# Redesigning a nanobody against a phosphopantetheine-binding protein

The starting design is a nanobody (VHH) modelled against a largely helical patch of a phosphopantetheine-binding protein from Haliscomenobacter. All structures and binding effects here are computed, not measured in a lab.

Target sequence, possibly a single domain: MAKKSKWTAEDRIIELIAWELNIPSSRINPHTDLVDDLYLDSVDKDLLIAKLESQFGVFLNQEQAAKIDTVRDASYFLQQNAA

Starting nanobody: EVQLVESGGGLVQTGGSLRLSCTASGSIFSFYRIGWYRQVPGTQYELVAGIYSSGRIIYEDSVKGRFTISRDNAKNTLYLQMNSLKPEDTGMYYCAGNLLSTGEVSWGQGTQVTVSS

Here is the predicted structure of the unmutated complex.
């Protein structure tokens, strides 16, 4: 018995990443590493993060962006800065 | 506080070109990332192009190959050369960035770009 009663910021981020990379969202989870698991180079990663920032209406600084490795990391910093 | 002022918007036909300018009241290099954003009324802001302090440049997929971002250090000015314009490019274009030292965000007031068919 598994049920999903509500969407989270992580769920939204997973869907956005899946859409952007043209892969099934079922292949992404909060522990997915953007570089190691999705094989993004540094430019691809920066562009993806910038697109997520636009969807959440935030600007991450250099220190925050440097700490994003996984989907969960992205969710944490995007939510924290969205006020 | 660094102020940003955009100019160069206007009305242009499909296939035309425009060059946007964004002049900063301080050094354009004081930003971690500075770039161009656009908004069609009723939508969220969309990143168009950006330059990071490292010199790395990013472009939204829909403008890649048609738009070129650049900067002039002596004039503290960021540019967006927009070629092969399409009606979909219509919107209010903003220059925006966050300061490397504080993370504070600066936004310009915007310049309207309207592309007619």
């Amino acid at each position: 018995m598994a049920k999903k009663s509500k969407w989270t910021a992580e769920d939204r981020i997973i869907e956005l990443i899946a859409w952007e990379l043209n892969i099934p969202s079922s292949r992404i989870n909060p522990h997915t590493d953007l570089v190691d698991d999705l094989y993004l180079d540094s430019v691809d990663k920066d562009l993806l993060i910038a697109k997520l920032e636009s969807q959440f209406g935030v600007f991450l600084n250099q220190e925050q962006a440097a700490k994003i490795d996984t989907v969960r990391d992205a969710s944490y910093f995007l939510q924290q800065n969205a006020a | 506080e660094v102020q940003l002022v955009e100019s160069g918007g206007g009305l242009v036909q499909t296939g035309g070109s425009l060059r946007l300018s964004c002049t900063a009241s301080g050094s354009i290099f004081s930003f971690y990332r500075i770039g161009w954003y656009r908004q069609v009324p009723g939508t969220q802001y969309e990143l168009v192009a950006g330059i990071y302090s490292s010199g790395r440049i990013i472009y939204e997929d829909s403008v890649k190959g048609r738009f070129t971002i650049s900067r002039d250090n002596a004039k503290n000015t960021l540019y967006l050369q927009m070629n092969s314009l399409k009606p979909e490019d219509t919107g209010m274009y903003y220059c925006a960035g966050n300061l490397l030292s504080t993370g504070e965000v600066s936004w310009g007031q915007g310049t309207q770009v309207t592309v007619s068919s």

Numbering runs sequentially along each chain, not by an antibody scheme.

The nanobody's CDR2 lies along a target helix. Its Tyr52 rests against the target's Asp46 and its Ile58 against Leu47, while its Arg56 reaches Ser42, Val43 and Asp46. From CDR1, Arg33 forms a salt bridge with the target's Glu53, and Tyr32 leans on the target's Asn61 and Gln62.

Nearby, the nanobody's Tyr37, Ala96, Asn98, Val105 and Trp107 gather around Phe59 in a target loop. Framework residue Gln44 hydrogen-bonds to the backbone of the target's Gln55.

Each variant makes one replacement in the baseline, the best design up to that point.

## 1. F29S

Does the F29S variant hold on to the target more tightly?

Result: Seemingly yes; its predicted grip tightens.

Neither phenylalanine nor serine at this CDR1 position makes lasting contact with the target, so the contacts don't explain the gain. A small polar side chain may suit the loop's shape or solvent exposure better. F29S joins the baseline.

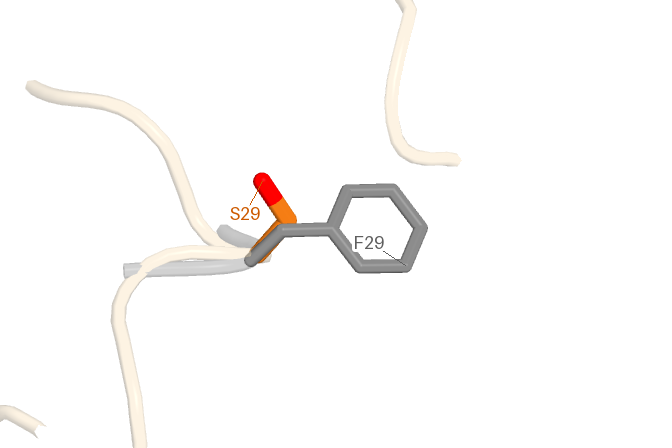
F29S, with the old side chain in gray and the new one in orange; target residues, blue in these close-ups, are too distant to appear. Here and below, any dashes link polar atoms that lie close in one sampled model; the text follows the consensus of the predictions, so the two can differ.

## 2. N98K

Does N98K make the nanobody bind better?

Result: No, it is predicted to bind far worse.

In CDR3, Asn98 sits against the target's Phe59 and hydrogen-bonds to the backbone of its Leu60. With lysine, the nanobody has no reliable placement. A short amide suits a close approach to backbone, and a long, charged side chain probably cannot reproduce that geometry. Asn98 stays.

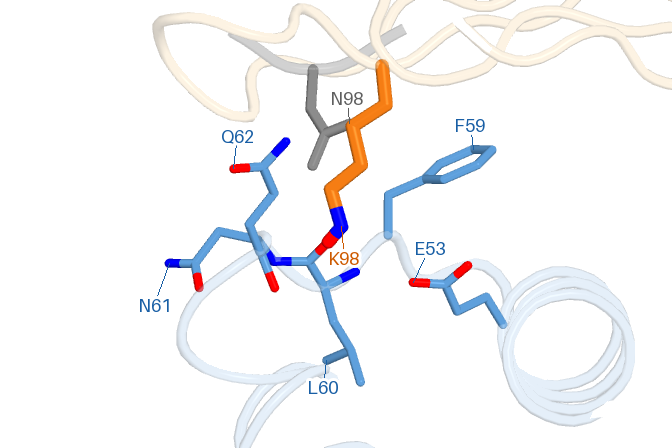
N98K with target residues Glu53, Phe59, Leu60, Asn61 and Gln62.

## 3. I58F

In which direction does I58F push binding?

Result: Steeply downward, in the prediction.

Ile58 in CDR2 makes a hydrophobic contact with the target's Leu47. Phenylalanine is also hydrophobic, yet the variant finds no convincing way to dock. Its broad, rigid ring may not fit where the branched isoleucine meets the helix.

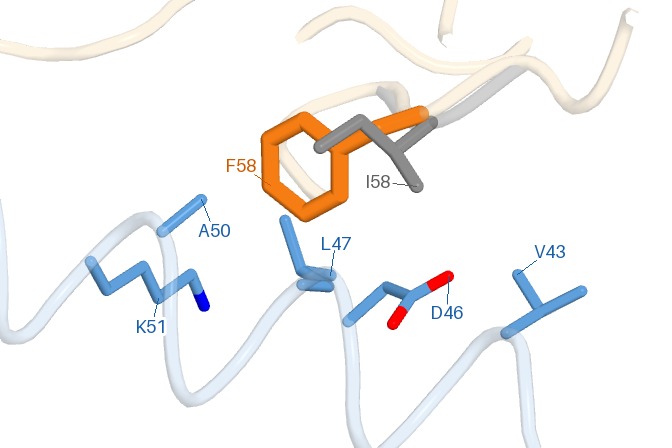
I58F laid onto the baseline's pose, with target residues Val43, Asp46, Leu47, Ala50 and Lys51.

## 4. E104A

Does the E104A variant grip the target more firmly?

Result: Seemingly not; its modelled grip stays similar.

Glu104 is in CDR3 but has no stable contact with the target, and neither does alanine. Its negative charge appears to matter little here, and the baseline keeps the glutamate.

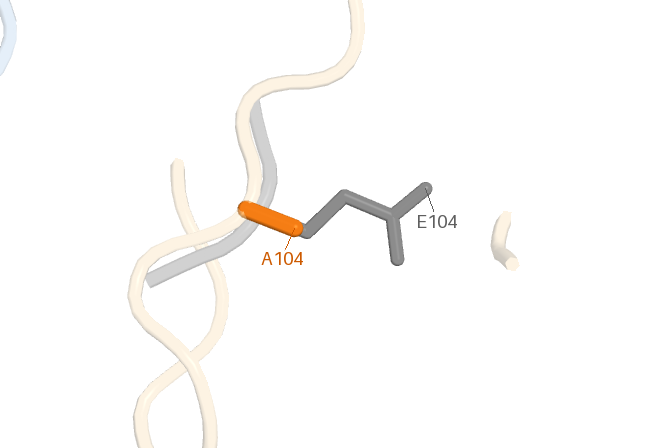
E104A, with no target residue near enough to draw.

## 5. I58E

Does I58E improve binding?

Result: No, predicted binding is much weaker.

The nanobody's Ile58 gives the target's Leu47 a nonpolar partner. Glutamate puts a negative charge there instead, close to the target's acidic Asp46, and no dependable pose emerges. Together with I58F, this suggests that the site needs both the right shape and a hydrophobic surface.

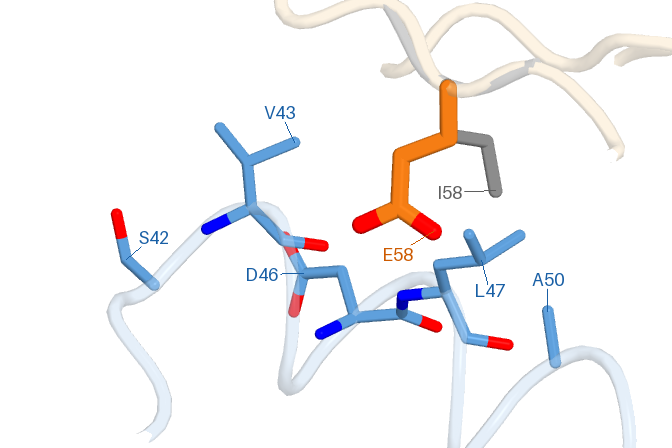
I58E laid onto the baseline's pose, with target residues Ser42, Val43, Asp46, Leu47 and Ala50.

## 6. Y32K

Which way does Y32K move binding?

Result: Sharply downward, as computed.

The ring of Tyr32 in CDR1 lies against the target's Asn61 and Gln62. With lysine, the docking becomes uncertain. These target residues are polar but uncharged, so they offer no salt bridge to make up for the flat surface that is lost.

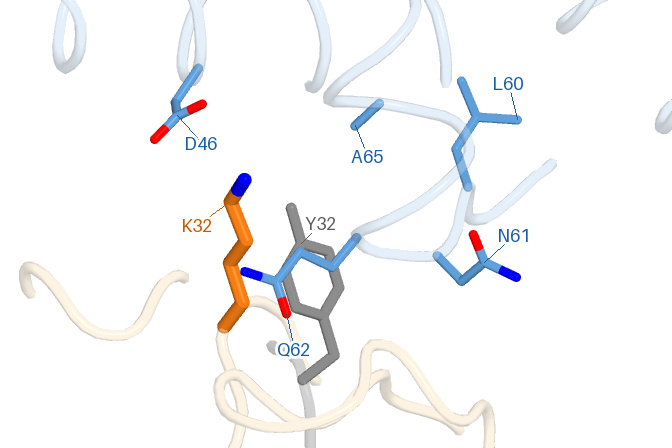
Y32K with target residues Asp46, Leu60, Asn61, Gln62 and Ala65.

## 7. R33I

Does the R33I variant hold the target more tightly?

Result: Seemingly not; its predicted grip loosens greatly.

The nanobody's Arg33 pairs with the target's Glu53. Isoleucine has neither the reach nor the charge for that salt bridge, and the variant cannot be placed with confidence. Leaving the glutamate without its partner is a likely cause.

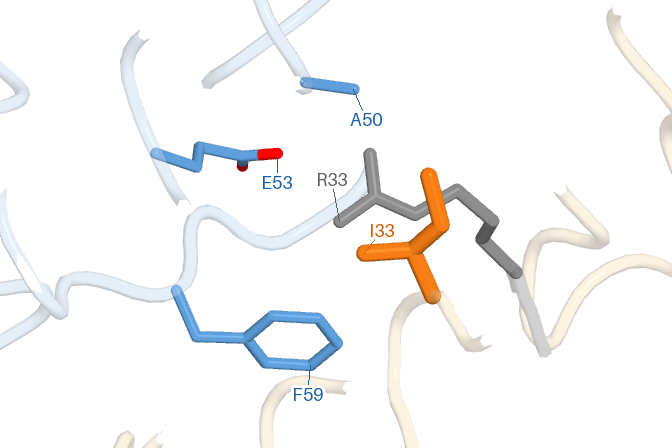
R33I with target residues Ala50, Glu53 and Phe59.

## 8. G97W

Does G97W make for a better binder?

Result: No, it is expected to bind far worse.

Gly97 in CDR3 only grazes the target's Phe59. Tryptophan could in principle offer that ring an aromatic partner, but the variant has no well-defined pose. The nanobody already surrounds Phe59, so so large a side chain probably crowds the pocket or distorts CDR3.

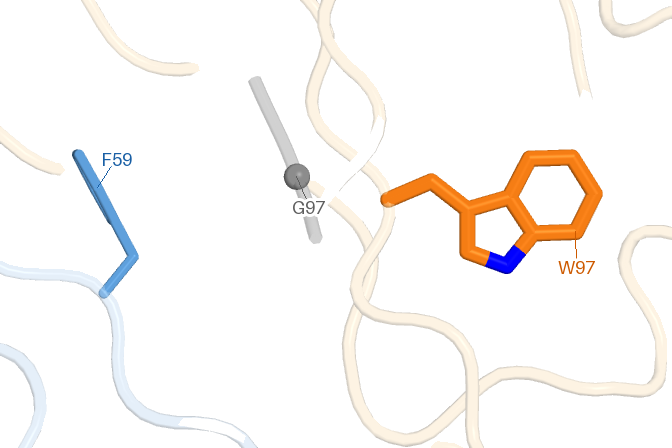
G97W with the target's Phe59.

## 9. Y59A

In which direction does Y59A push binding?

Result: Upward, according to the model.

The nanobody's Tyr59, in CDR2, only brushes the target's Leu47, and alanine does the same. The difference appears next door, where the nanobody's Ile58 now also rests against the target's Asp46. Removing the ring may let CDR2 settle closer to the helix. The baseline becomes F29S/Y59A.

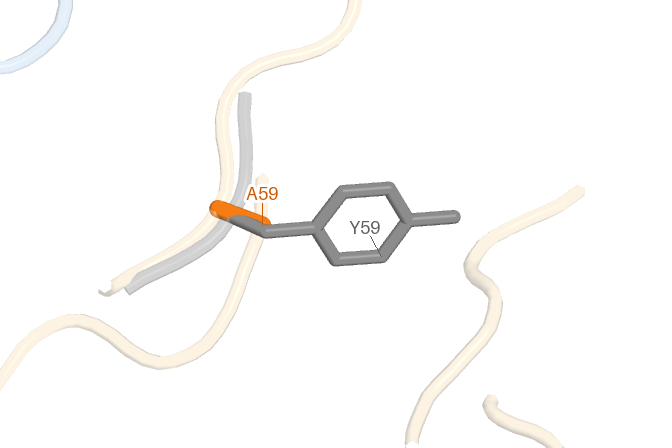
Y59A, with no target residue close enough to be shown.

## 10. R33G

Does the R33G variant cling more tightly to the target?

Result: Seemingly not; its computed grip is far looser.

Glycine removes the nanobody's Arg33 side chain, and with it the salt bridge to the target's Glu53. Again, no trustworthy pose remains. Both a bulky hydrophobic residue and the smallest residue fare badly here, which points to the lost charge pair as the shared problem.

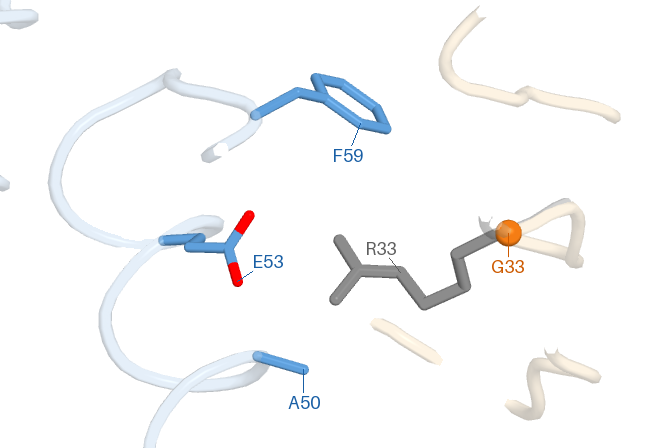
R33G laid onto the baseline's pose, with target residues Ala50, Glu53 and Phe59.

## 11. R56Y

Does R56Y strengthen binding?

Result: No, predicted binding falls steeply.

Arg56 in CDR2 hydrogen-bonds to the target's Ser42, lies against its Val43 and forms a salt bridge with its Asp46. The tyrosine variant has no clear docking position. Tyrosine can hydrogen-bond and cover nonpolar surface, but it lacks the positive charge and flexibility that probably let arginine do these jobs together.

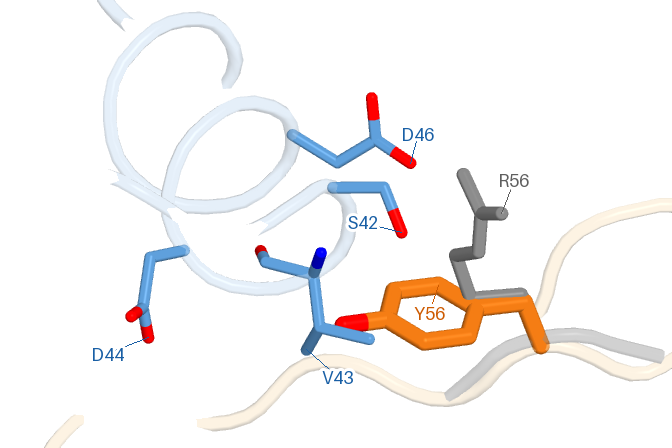
R56Y laid onto the baseline's pose, with target residues Ser42, Val43, Asp44 and Asp46.

## 12. Y32R

Where does Y32R take binding?

Result: Downward, in the prediction.

Like Tyr32, the nanobody's new arginine lies against the target's Asn61 and Gln62. It also adds hydrogen bonds to Gln62 and to the backbone of the target's Leu60, yet tyrosine stays ahead. Arginine's flat tip may mimic the ring better than lysine does, while its new bonds may not repay the cost of pulling a charged group out of water.

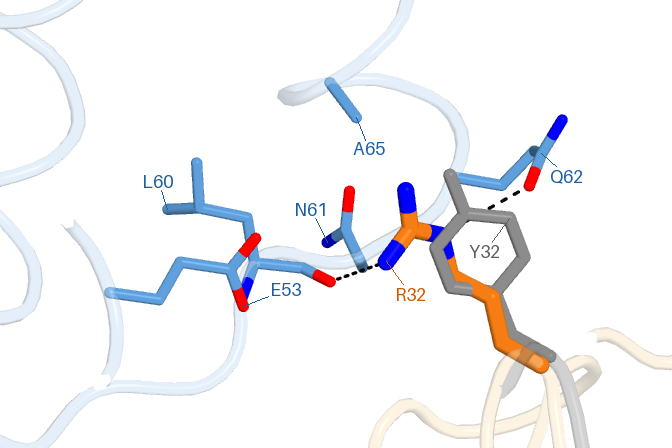
Y32R with target residues Glu53, Leu60, Asn61, Gln62 and Ala65.

## 13. E104A

On the F29S/Y59A baseline, does the E104A variant hold on more tightly?

Result: Seemingly not; its predicted grip is about the same.

As before, neither side chain at nanobody position 104 engages the target in a lasting way. Y59A has not made this position any more sensitive to the replacement, and Glu104 remains.

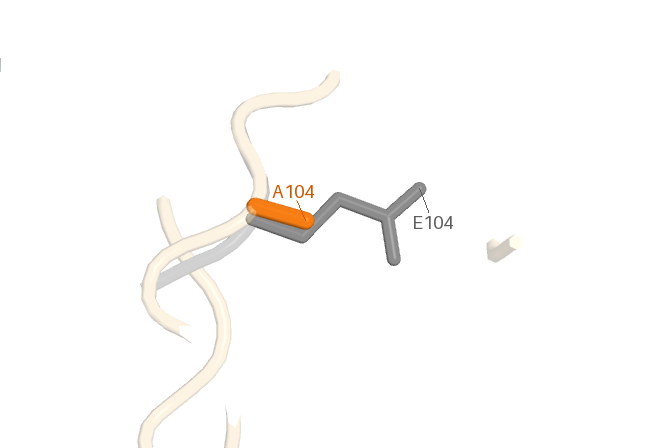
E104A on the newer baseline, with no target residue in drawing range.

## 14. A59F

Does A59F help the nanobody bind?

Result: No, modelled binding is far worse.

Like alanine, phenylalanine at nanobody position 59 scarcely meets the target's Leu47. Elsewhere, the nanobody's Asp61 gains a salt bridge with the target's Lys51, so the contacts alone don't account for the drop. Alanine outperforms both tyrosine and phenylalanine, suggesting that a ring here hinders the seating of CDR2.

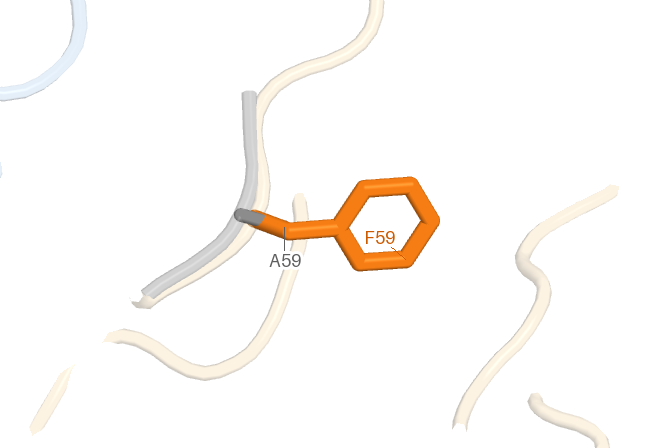
A59F, with no target residue close enough to appear.

## 15. V105I

In which direction does V105I shift binding?

Result: Far downward, as modelled.

Val105 in CDR3 sits against the target's Phe59, and isoleucine keeps that contact. Nothing in the contacts explains so large a loss. One possibility is that the pocket is snug enough for even one extra carbon to disturb it.

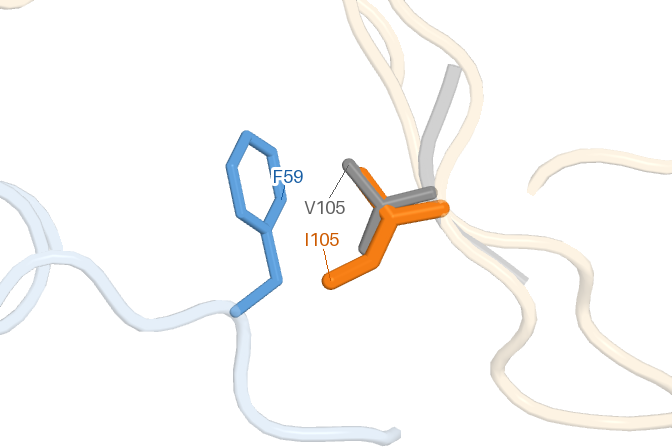
V105I with the target's Phe59.

## 16. Y52W

Does the Y52W variant take a firmer hold of the target?

Result: Seemingly not; its expected grip is much weaker.

Tyr52 in CDR2 rests against the target's Asp46, which the nanobody's Arg56 and Ile58 also touch. Tryptophan keeps the aromatic character, but the variant has no settled pose. Its wider ring system may crowd these neighbours, and the tyrosine hydroxyl may also be missed.

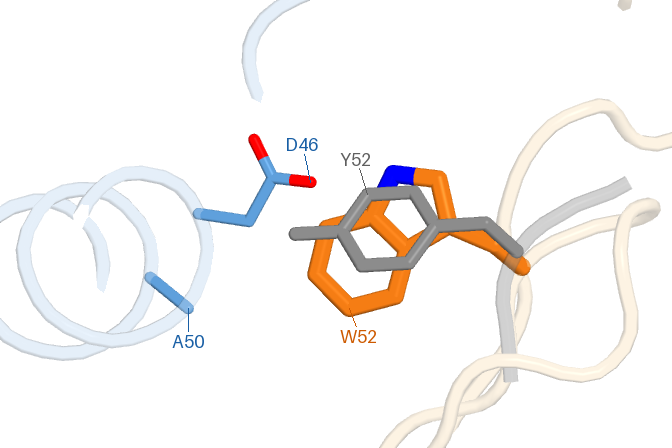
Y52W with target residues Asp46 and Ala50.

## 17. Y32L

Does Y32L make the nanobody bind better?

Result: No, it is predicted to bind far worse.

Leucine replaces the nanobody ring that lies against the target's Asn61 and Gln62, and the docking becomes unreliable. Since leucine is neutral, added charge cannot explain all the losses at position 32. A flat side chain with some polarity seems to suit these target amides best.

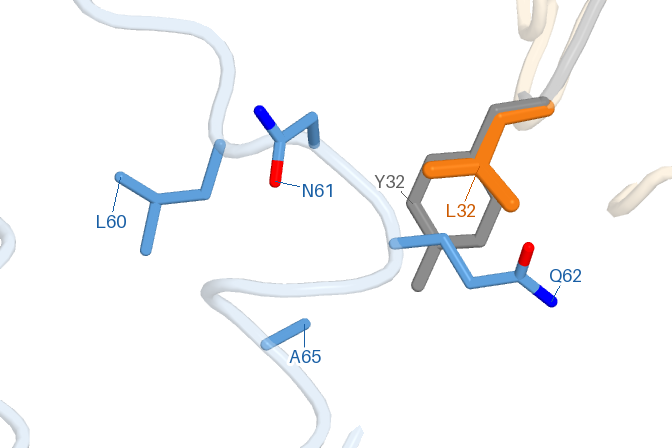
Y32L laid onto the baseline's pose, with target residues Leu60, Asn61, Gln62 and Ala65.

## The best design

The best design is F29S/Y59A, which is predicted to bind far better than the start, with a moderately confident interface.

Final sequence: EVQLVESGGGLVQTGGSLRLSCTASGSISSFYRIGWYRQVPGTQYELVAGIYSSGRIIAEDSVKGRFTISRDNAKNTLYLQMNSLKPEDTGMYYCAGNLLSTGEVSWGQGTQVTVSS

Most starting contacts persist, though those of the nanobody's Gln44 and Ala96 no longer feature. Its Ile58 now meets both Asp46 and Leu47 on the target, and its framework Glu60 forms a salt bridge with the target's Lys51.

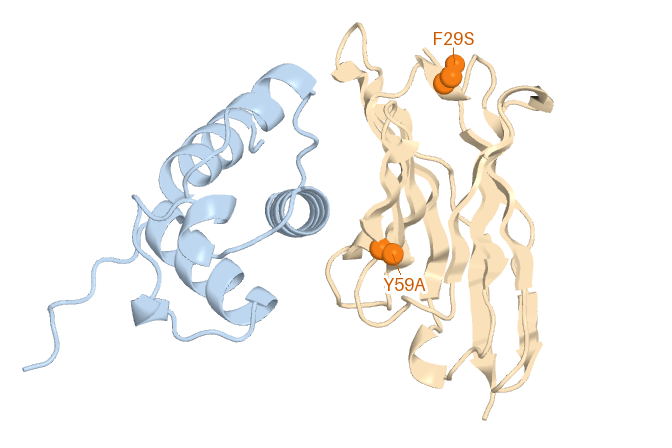
The final complex, with the target in pale blue, the nanobody in pale orange and the side chains changed by F29S/Y59A as orange spheres.

## What this target wants from a binder

The predictions favor positive partners for the target's acidic residues, with nanobody Arg33 facing Glu53 and Arg56 facing Asp46. Along the same helix, they favor tyrosine at nanobody position 52 and a branched, hydrophobic isoleucine at 58, against the target's Leu47.

Around the target's Phe59, they favor keeping the pocket formed by the nanobody's Tyr37, Asn98, Val105 and Trp107, although Tyr37 and Trp107 go untested. That means a tiny glycine at 97, valine at 105, and a short amide at 98 to bond with the target's Leu60 backbone. Beside the target's Asn61 and Gln62, the nanobody's Tyr32 beats every alternative tried.

The changes to avoid are added bulk at these close contacts, loss of either arginine, and charge at nanobody positions 32, 58 or 98. An extra hydrogen bond or salt bridge does not guarantee a better design. The predicted gains come from outside the main contacts, where small residues replace aromatic ones at nanobody positions 29 and 59.